# Shaping a nanobody interface with YoeB

The target was the bacterial putative mRNA interferase YoeB: MKARFSALAWEDYEYWQQTDHKILRRINDLIADIQKHPTQGIGRPLPLREKLAGCWVRRISAEHRLVYCEMGGEVVLLQLRQHYRKPDHSTE

The starting binder was a nanobody: QVQLVESGGGLVQAGGSLRLSCGASGTSVSDVNVGWYRQASGKQRELVASILSNGATIYADSVKGRFTISRDNAKNTVYLQMNSLKPEDTAVYYCKASLITDTRILNYWGQGTQVTVSS

Computed backbone of the complex, before any changes:
């Protein structure tokens, strides 16, 4: 399955490129696993609900989460840093 | 040791297409993250598109639907297909490779190729 980054997820990815190569490796492993099986696998995937149905969270580390959605046959990465934040703010 | 050489830039009319090539040596393009960045005169260098070693892609919102990044492992080359070009796409386009090692992340840049889109 193809994967793509949102602008926020890419900012997070660039942050990790400059900050912590071990976390960046973990993120790359999670993305690859998500591409194979979007709802199962490493990082304890948990579904989000309500307005975020079809979105999932996986664990990067104790402090950090990977948030993603399956949309139109591809995976959209929404957030790669900190705990879960609402990826789609209602006011934009 | 790692070297990147961009090619395919030039002058093109608005609405036209170009394909940029980033040829790599000293590494396999499948072992690194490879991205295209651009810098317009007087502006900061910005992401255009990137393809990670695992095949995940990112596109800047300004190019989504118009540009496609791809990788040819046999030729050790990453391409940027640019369609529906606009004058705003005028910039020097740089290829970047990022190699993630056990101890650090190593970044390599090409010299850049000029893309000029005329109205």
């Amino acid at each position: 399955m193809k994967a793509r980054f949102s602008a926020l997820a890419w900012e997070d990815y660039e942050y990790w490129q400059q900050t912590d190569h071990k976390i960046l490796r973990r993120i790359n492993d999670l993305i690859a696993d998500i591409q194979k099986h979007p709802t199962q696998g490493i990082g304890r995937p948990l579904p989000l609900r309500e307005k975020l149905a079809g979105c999932w969270v996986r664990r990067i580390s104790a402090e950090h989460r990977l948030v993603y959605c399956e949309m139109g046959g591809e995976v959209v990465l929404l957030q790669l840093r900190q705990h879960y934040r609402k990826p789609d703010h209602s006011t934009e | 040791q790692v070297q990147l050489v961009e090619s395919g830039g030039g002058l093109v009319q608005a609405g036209g297409s170009l394909r940029l090539s980033c040829g790599a040596s000293g590494t396999s393009v499948s072992d690194v993250n490879v991205g295209w960045y651009r810098q317009a005169s007087g502006k900061q260098r910005e992401l255009v598109a990137s393809i990670l070693s695992n095949g995940a892609t990112i596109y800047a919102d300004s190019v989504k639907g118009r540009f496609t990044i791809s990788r040819d492992n046999a030729k050790n080359t990453v391409y940027l297909q640019m369609n529906s070009l606009k004058p705003e796409d005028t910039a020097v386009y740089y290829c970047k490779a990022s190699l993630i090692t056990d101890t650090r992340i190593l970044n390599y840049w090409g010299q850049g190729t000029q893309v000029t889109v005329s109205s």

The site spanned a target strand carrying A3 and F5 and a helical surface running from W10 to R25. The binder's CDR2 loop paired with the strand and lay against target F5, W10 and Y13, while CDR3 reached target Q17, H21, L24 and R25. Numbering is sequential along each chain and follows no antibody scheme.

All structures and binding effects were computed from modelled interfaces, not measured. Each variant was built from, and compared with, the working design, the best so far.

## 1. S98→K + T103→S + R104→H

These three CDR3 edits weakened predicted binding. The original residues only grazed target Q17 and H21, yet the variant could not be placed reliably. Such light contacts do not explain the loss.

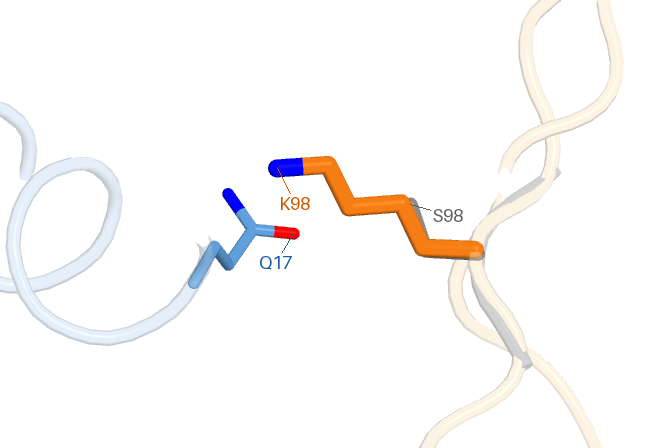
S98→K near target Q17, overlaid on the earlier pose, with the old side chain gray, the new one orange and target residues blue. Here and below, any dashes link polar atoms that lie close in one sampled model; a bond that most other predictions lack is treated as absent in the text.

## 2. D102→T

This CDR3 edit was predicted to be tolerated, scoring about the same, and was not kept. Threonine lost the salt bridge to target R25 but preserved the backbone hydrogen bond to target H21. New hydrogen bonds, from binder Y37 to target E14 and from the binder T103 backbone to target H21, may have compensated.

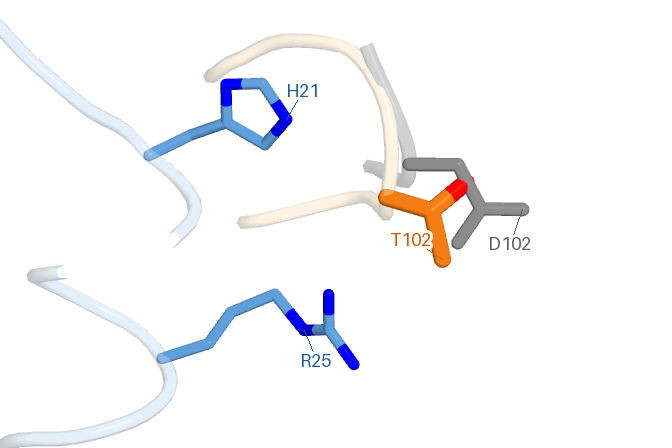
D102→T beside target H21 and R25.

## 3. I58→F

With this CDR2 edit, predicted binding was much stronger, and the variant became the working design. Both side chains rested against target F5 and W10, but a broad ring probably fitted these aromatic neighbors better. Elsewhere, binder K64 no longer sat near the similarly charged target R4, and binder D102 lost its backbone bond to target H21.

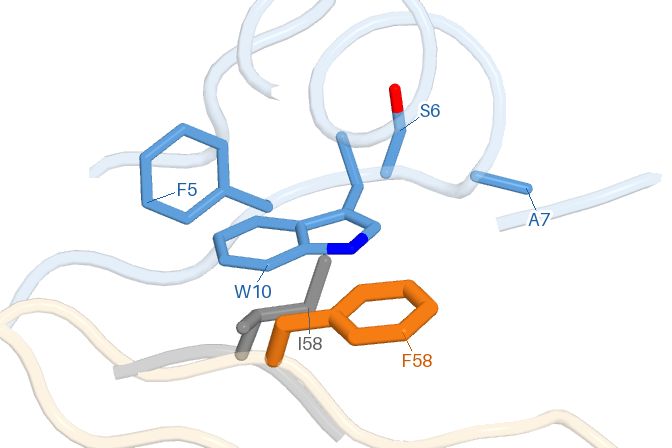
I58→F with target F5, S6, A7 and W10.

## 4. S53→V

Valine at this CDR2 position scored below the working design. Neither residue made a consistent target contact, so the interface offers no explanation.

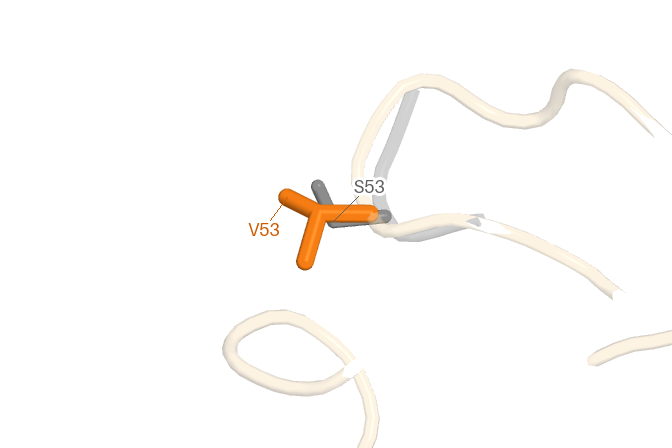
S53→V, with no target residue near enough to draw.

## 5. L52→V + N54→T + T57→I

Together, these CDR2 edits were predicted to be very damaging. Binder L52 had nestled against target F5, W10 and Y13, binder N54 had met target I31 and Q35, and binder T57 had paired with the target strand. No dependable pose emerged, and this variant alone could not show which edit was responsible.

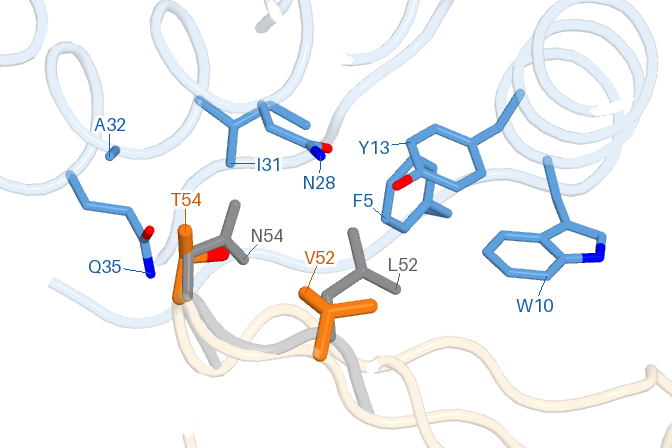
N54→T and L52→V overlaid on the earlier pose, near target F5, W10, Y13, I31 and Q35.

## 6. N54→T + T57→I

This pair strengthened the modelled interaction and was carried forward. Binder T54 retained asparagine's contact with target I31 and backbone bond to Q35, adding packing against target N28 and A32 and another hydrogen bond to Q35. Threonine's methyl and hydroxyl groups suit such a mixed surface. Binder I57 kept the backbone pairing with target A3 and F5. By comparison, L52→V had been the damaging addition in variant 5.

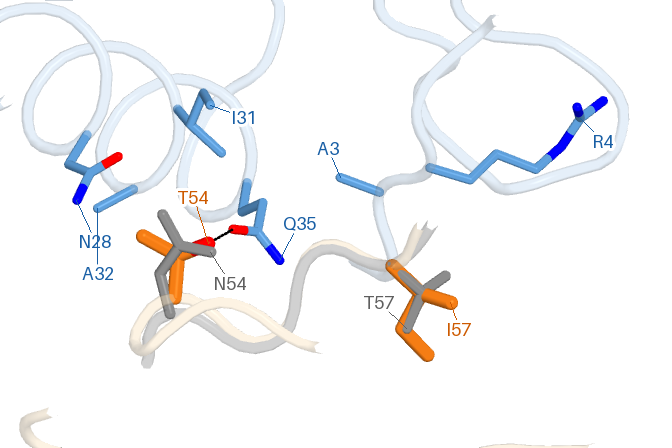
N54→T and T57→I with target A3, R4, N28, I31, A32 and Q35.

## 7. D31→E + A56→V + T103→P

With one edit in each CDR, this variant scored far below the working design and had no reliable pose. Binder D31 had lacked a steady contact, but A56 had sat against target A3 and F5, where valine may have been too bulky. Binder T103 had made a backbone hydrogen bond to target H21, which proline could have disturbed. Neither possibility was tested separately.

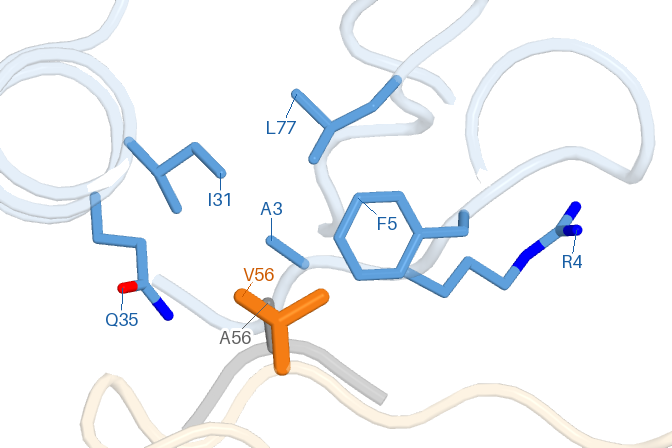
A56→V among target A3, R4, F5, I31, Q35 and L77.

## 8. S50→Y

This CDR2 edit was predicted to be advantageous and joined the working design. Like serine, tyrosine touched target W10, but it also reached target Q17 with a hydrogen bond. That bond and the larger aromatic surface apparently outweighed two lost contacts, binder L52 with target W10 and binder T54 with target N28.

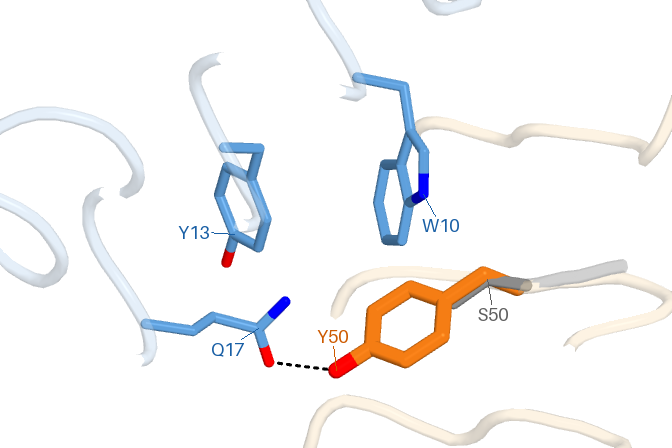
S50→Y beside target W10, Y13 and Q17.

## 9. L52→Q + T54→I

Predicted binding was far weaker after these CDR2 edits, and the binder's placement became uncertain. Glutamine put a polar amide where leucine had covered target F5 and Y13, while isoleucine removed the hydroxyl available to target Q35. Either could have contributed.

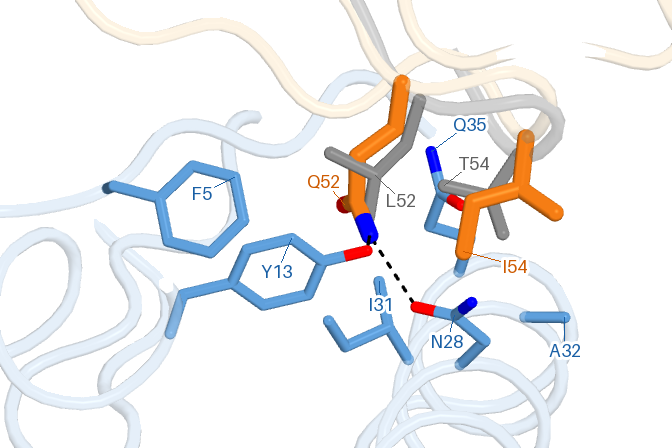
T54→I and L52→Q with target F5, Y13, N28, I31, A32 and Q35.

## 10. N33→D + T54→Y + I57→L

The modelled interaction became much weaker with this combination. In CDR1, D33 kept the hydrogen bond to target Y13 and added one to N28, while binder L57 preserved the strand pairing. Binder Y54, however, touched only target A32, losing I31 and both bonds to Q35. An oversized ring at position 54 is the likeliest cause, though it was not isolated.

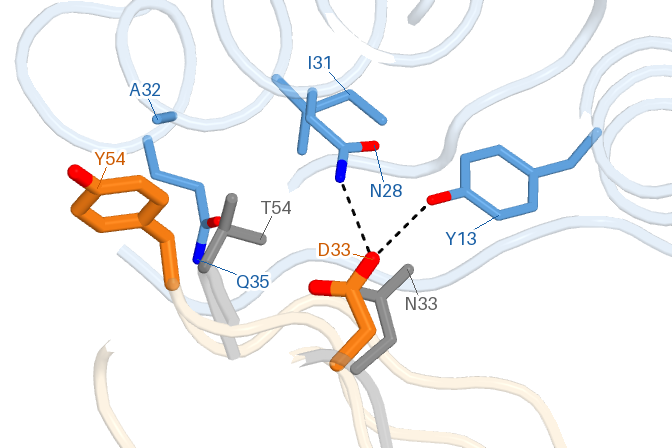
T54→Y and N33→D with target Y13, N28, I31, A32 and Q35.

## 11. T54→N + I57→T

Restoring these two starting residues scored far below the working design. Binder N54 kept its backbone bond to target Q35 and bonded to the backbone of target N28, but gave up the second Q35 bond and the packing against I31 and A32. Strand pairing at binder position 57 was unchanged, so the contacts pointed toward position 54.

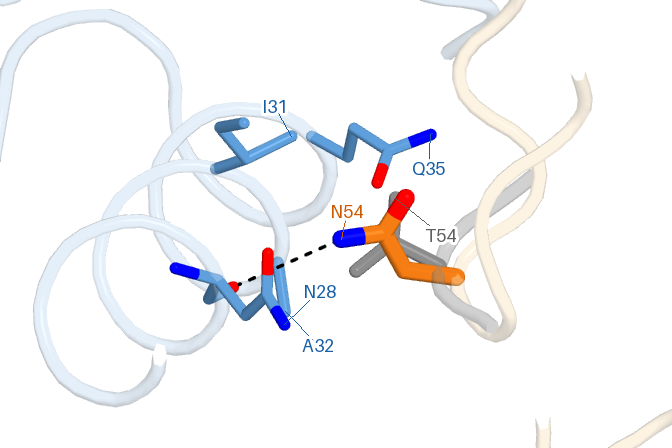
T54→N near target N28, I31, A32 and Q35.

## 12. Y50→S + F58→I + T103→S

These edits were predicted to be strongly damaging. Binder S50 and I58 still touched target W10, but the hydrogen bond to target Q17 vanished, and binder S103 only brushed target H21 instead of bonding to it. Binder L52 regained target W10, while binder T54 and I100 each lost contacts. Removing two previously favorable rings plausibly explains much of the decline.

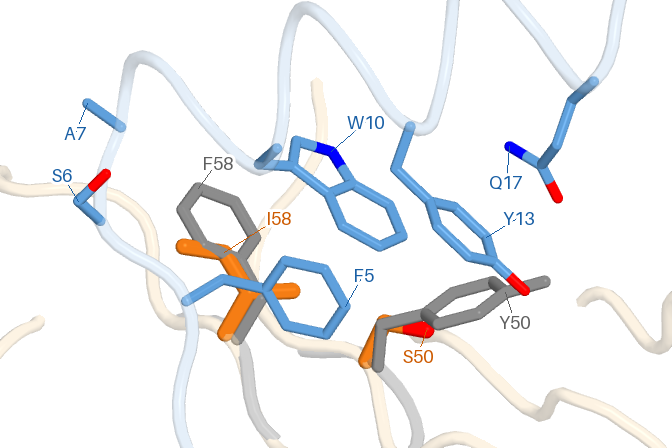
F58→I and Y50→S near target F5, W10, Y13 and Q17.

## 13. S53→V

Repeated on the newer working design, this edit again gave weaker predicted binding. Serine and valine both only skimmed target N28, leaving the cause unclear.

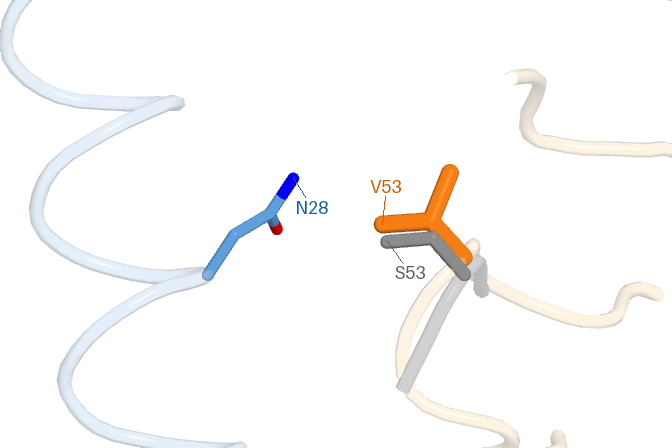
S53→V beside target N28.

## 14. D102→F

Phenylalanine here weakened the modelled interaction. The backbone bond to target H21 survived, but the salt bridge with target R25 gave way to packing. Since threonine had been tolerated earlier without that bridge, the ring's bulk or hydrophobicity may have mattered more than the lost charge.

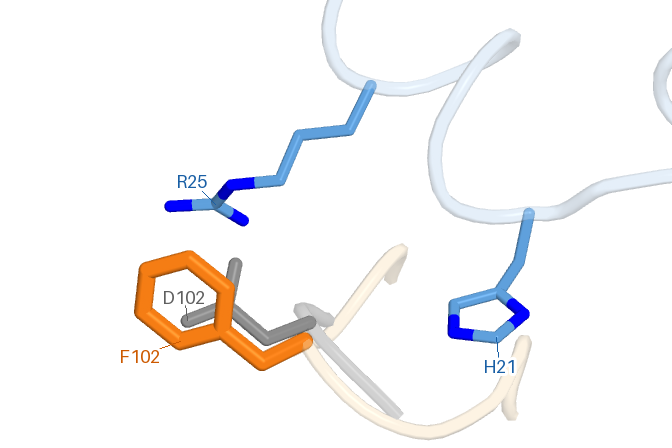
D102→F beside target H21 and R25.

## 15. I100→Y

This CDR3 variant scored far below the working design. Isoleucine had lain across target L24 and R25, whereas tyrosine kept L24, lost R25 and hydrogen-bonded to target Q17. The new bond apparently could not replace the fit of a compact aliphatic side chain.

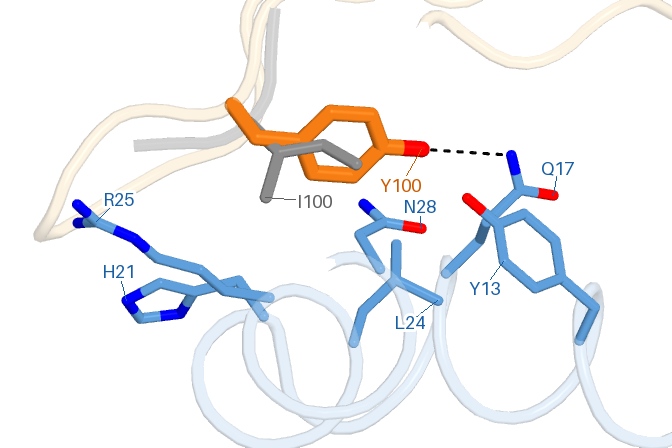
I100→Y among target Y13, Q17, H21, L24, R25 and N28.

## 16. N33→W

Predicted binding was much weaker with this CDR1 edit. Asparagine had hydrogen-bonded to target Y13, while the tryptophan variant found no convincing pose. The large indole probably lacked room.

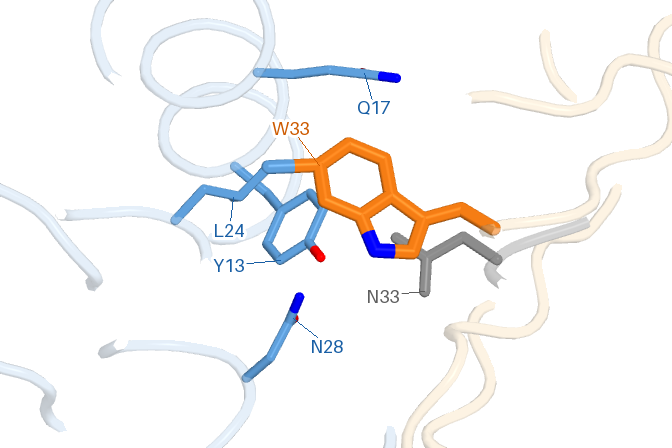
N33→W near target Y13, Q17, L24 and N28.

## 17. L52→V + S53→V + L99→K

This variant scored above the working design and replaced it. Binder V52 kept leucine's contacts with target F5 and Y13, while binder V53 and T54 now packed against target N28. In CDR3, position 99 had no steady contact before or after, but I100 and T101 gained backbone hydrogen bonds to target R25.

Both valine edits had been unfavorable earlier, so context mattered. The neighboring valines may have accommodated each other, or K99 may have shifted CDR3, but no single edit can take the credit.

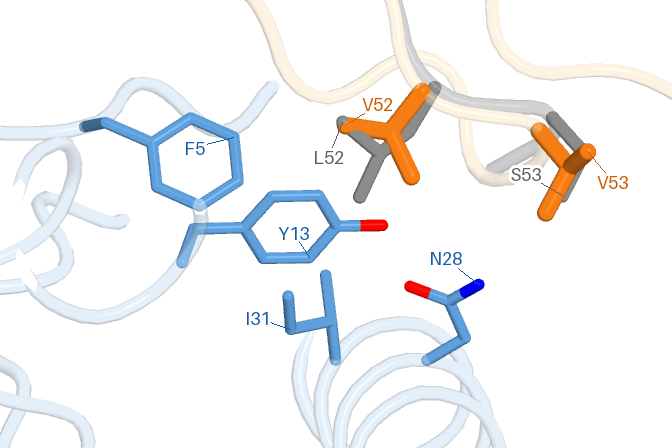
L52→V and S53→V with target F5, Y13, N28 and I31.

## The final design and what YoeB favors

Variant 17 was the best overall, scoring far above the start with a confidently modelled interface. It carried S50→Y + L52→V + S53→V + N54→T + T57→I + I58→F + L99→K.

Its sequence was: QVQLVESGGGLVQAGGSLRLSCGASGTSVSDVNVGWYRQASGKQRELVAYIVVTGAIFYADSVKGRFTISRDNAKNTVYLQMNSLKPEDTAVYYCKASKITDTRILNYWGQGTQVTVSS

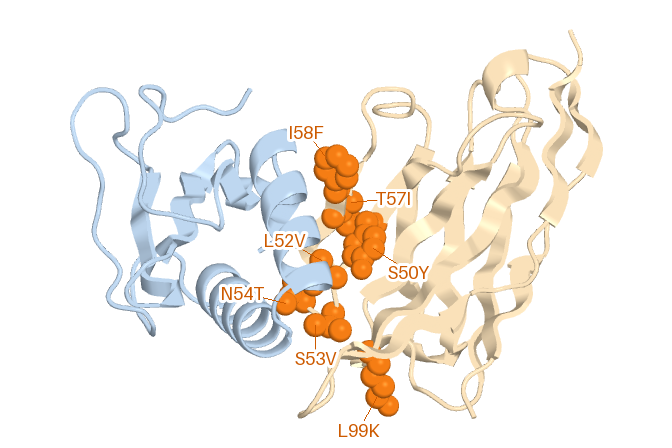
The final complex, with the target pale blue, the binder pale orange and side chains changed from the start as orange spheres.

The predictions favored an interface centered on CDR2. Binder F58 supplied a ring against target F5 and W10, and binder Y50 a ring against target W10 with a hydroxyl for Q17. Compact threonine at binder position 54 combined packing with hydrogen bonds to target Q35, alongside I57, whose backbone paired with the target strand. Aliphatic side chains suited binder positions 52 and 100, although V52 and V53 were favored only together with K99. The salt bridge from binder D102 appeared dispensable.

The predictions argued against large rings at binder positions 33, 100 and 102. Less directly, because the edits came in groups, they also cautioned against replacing T54, making position 52 polar, enlarging A56 or placing proline at 103.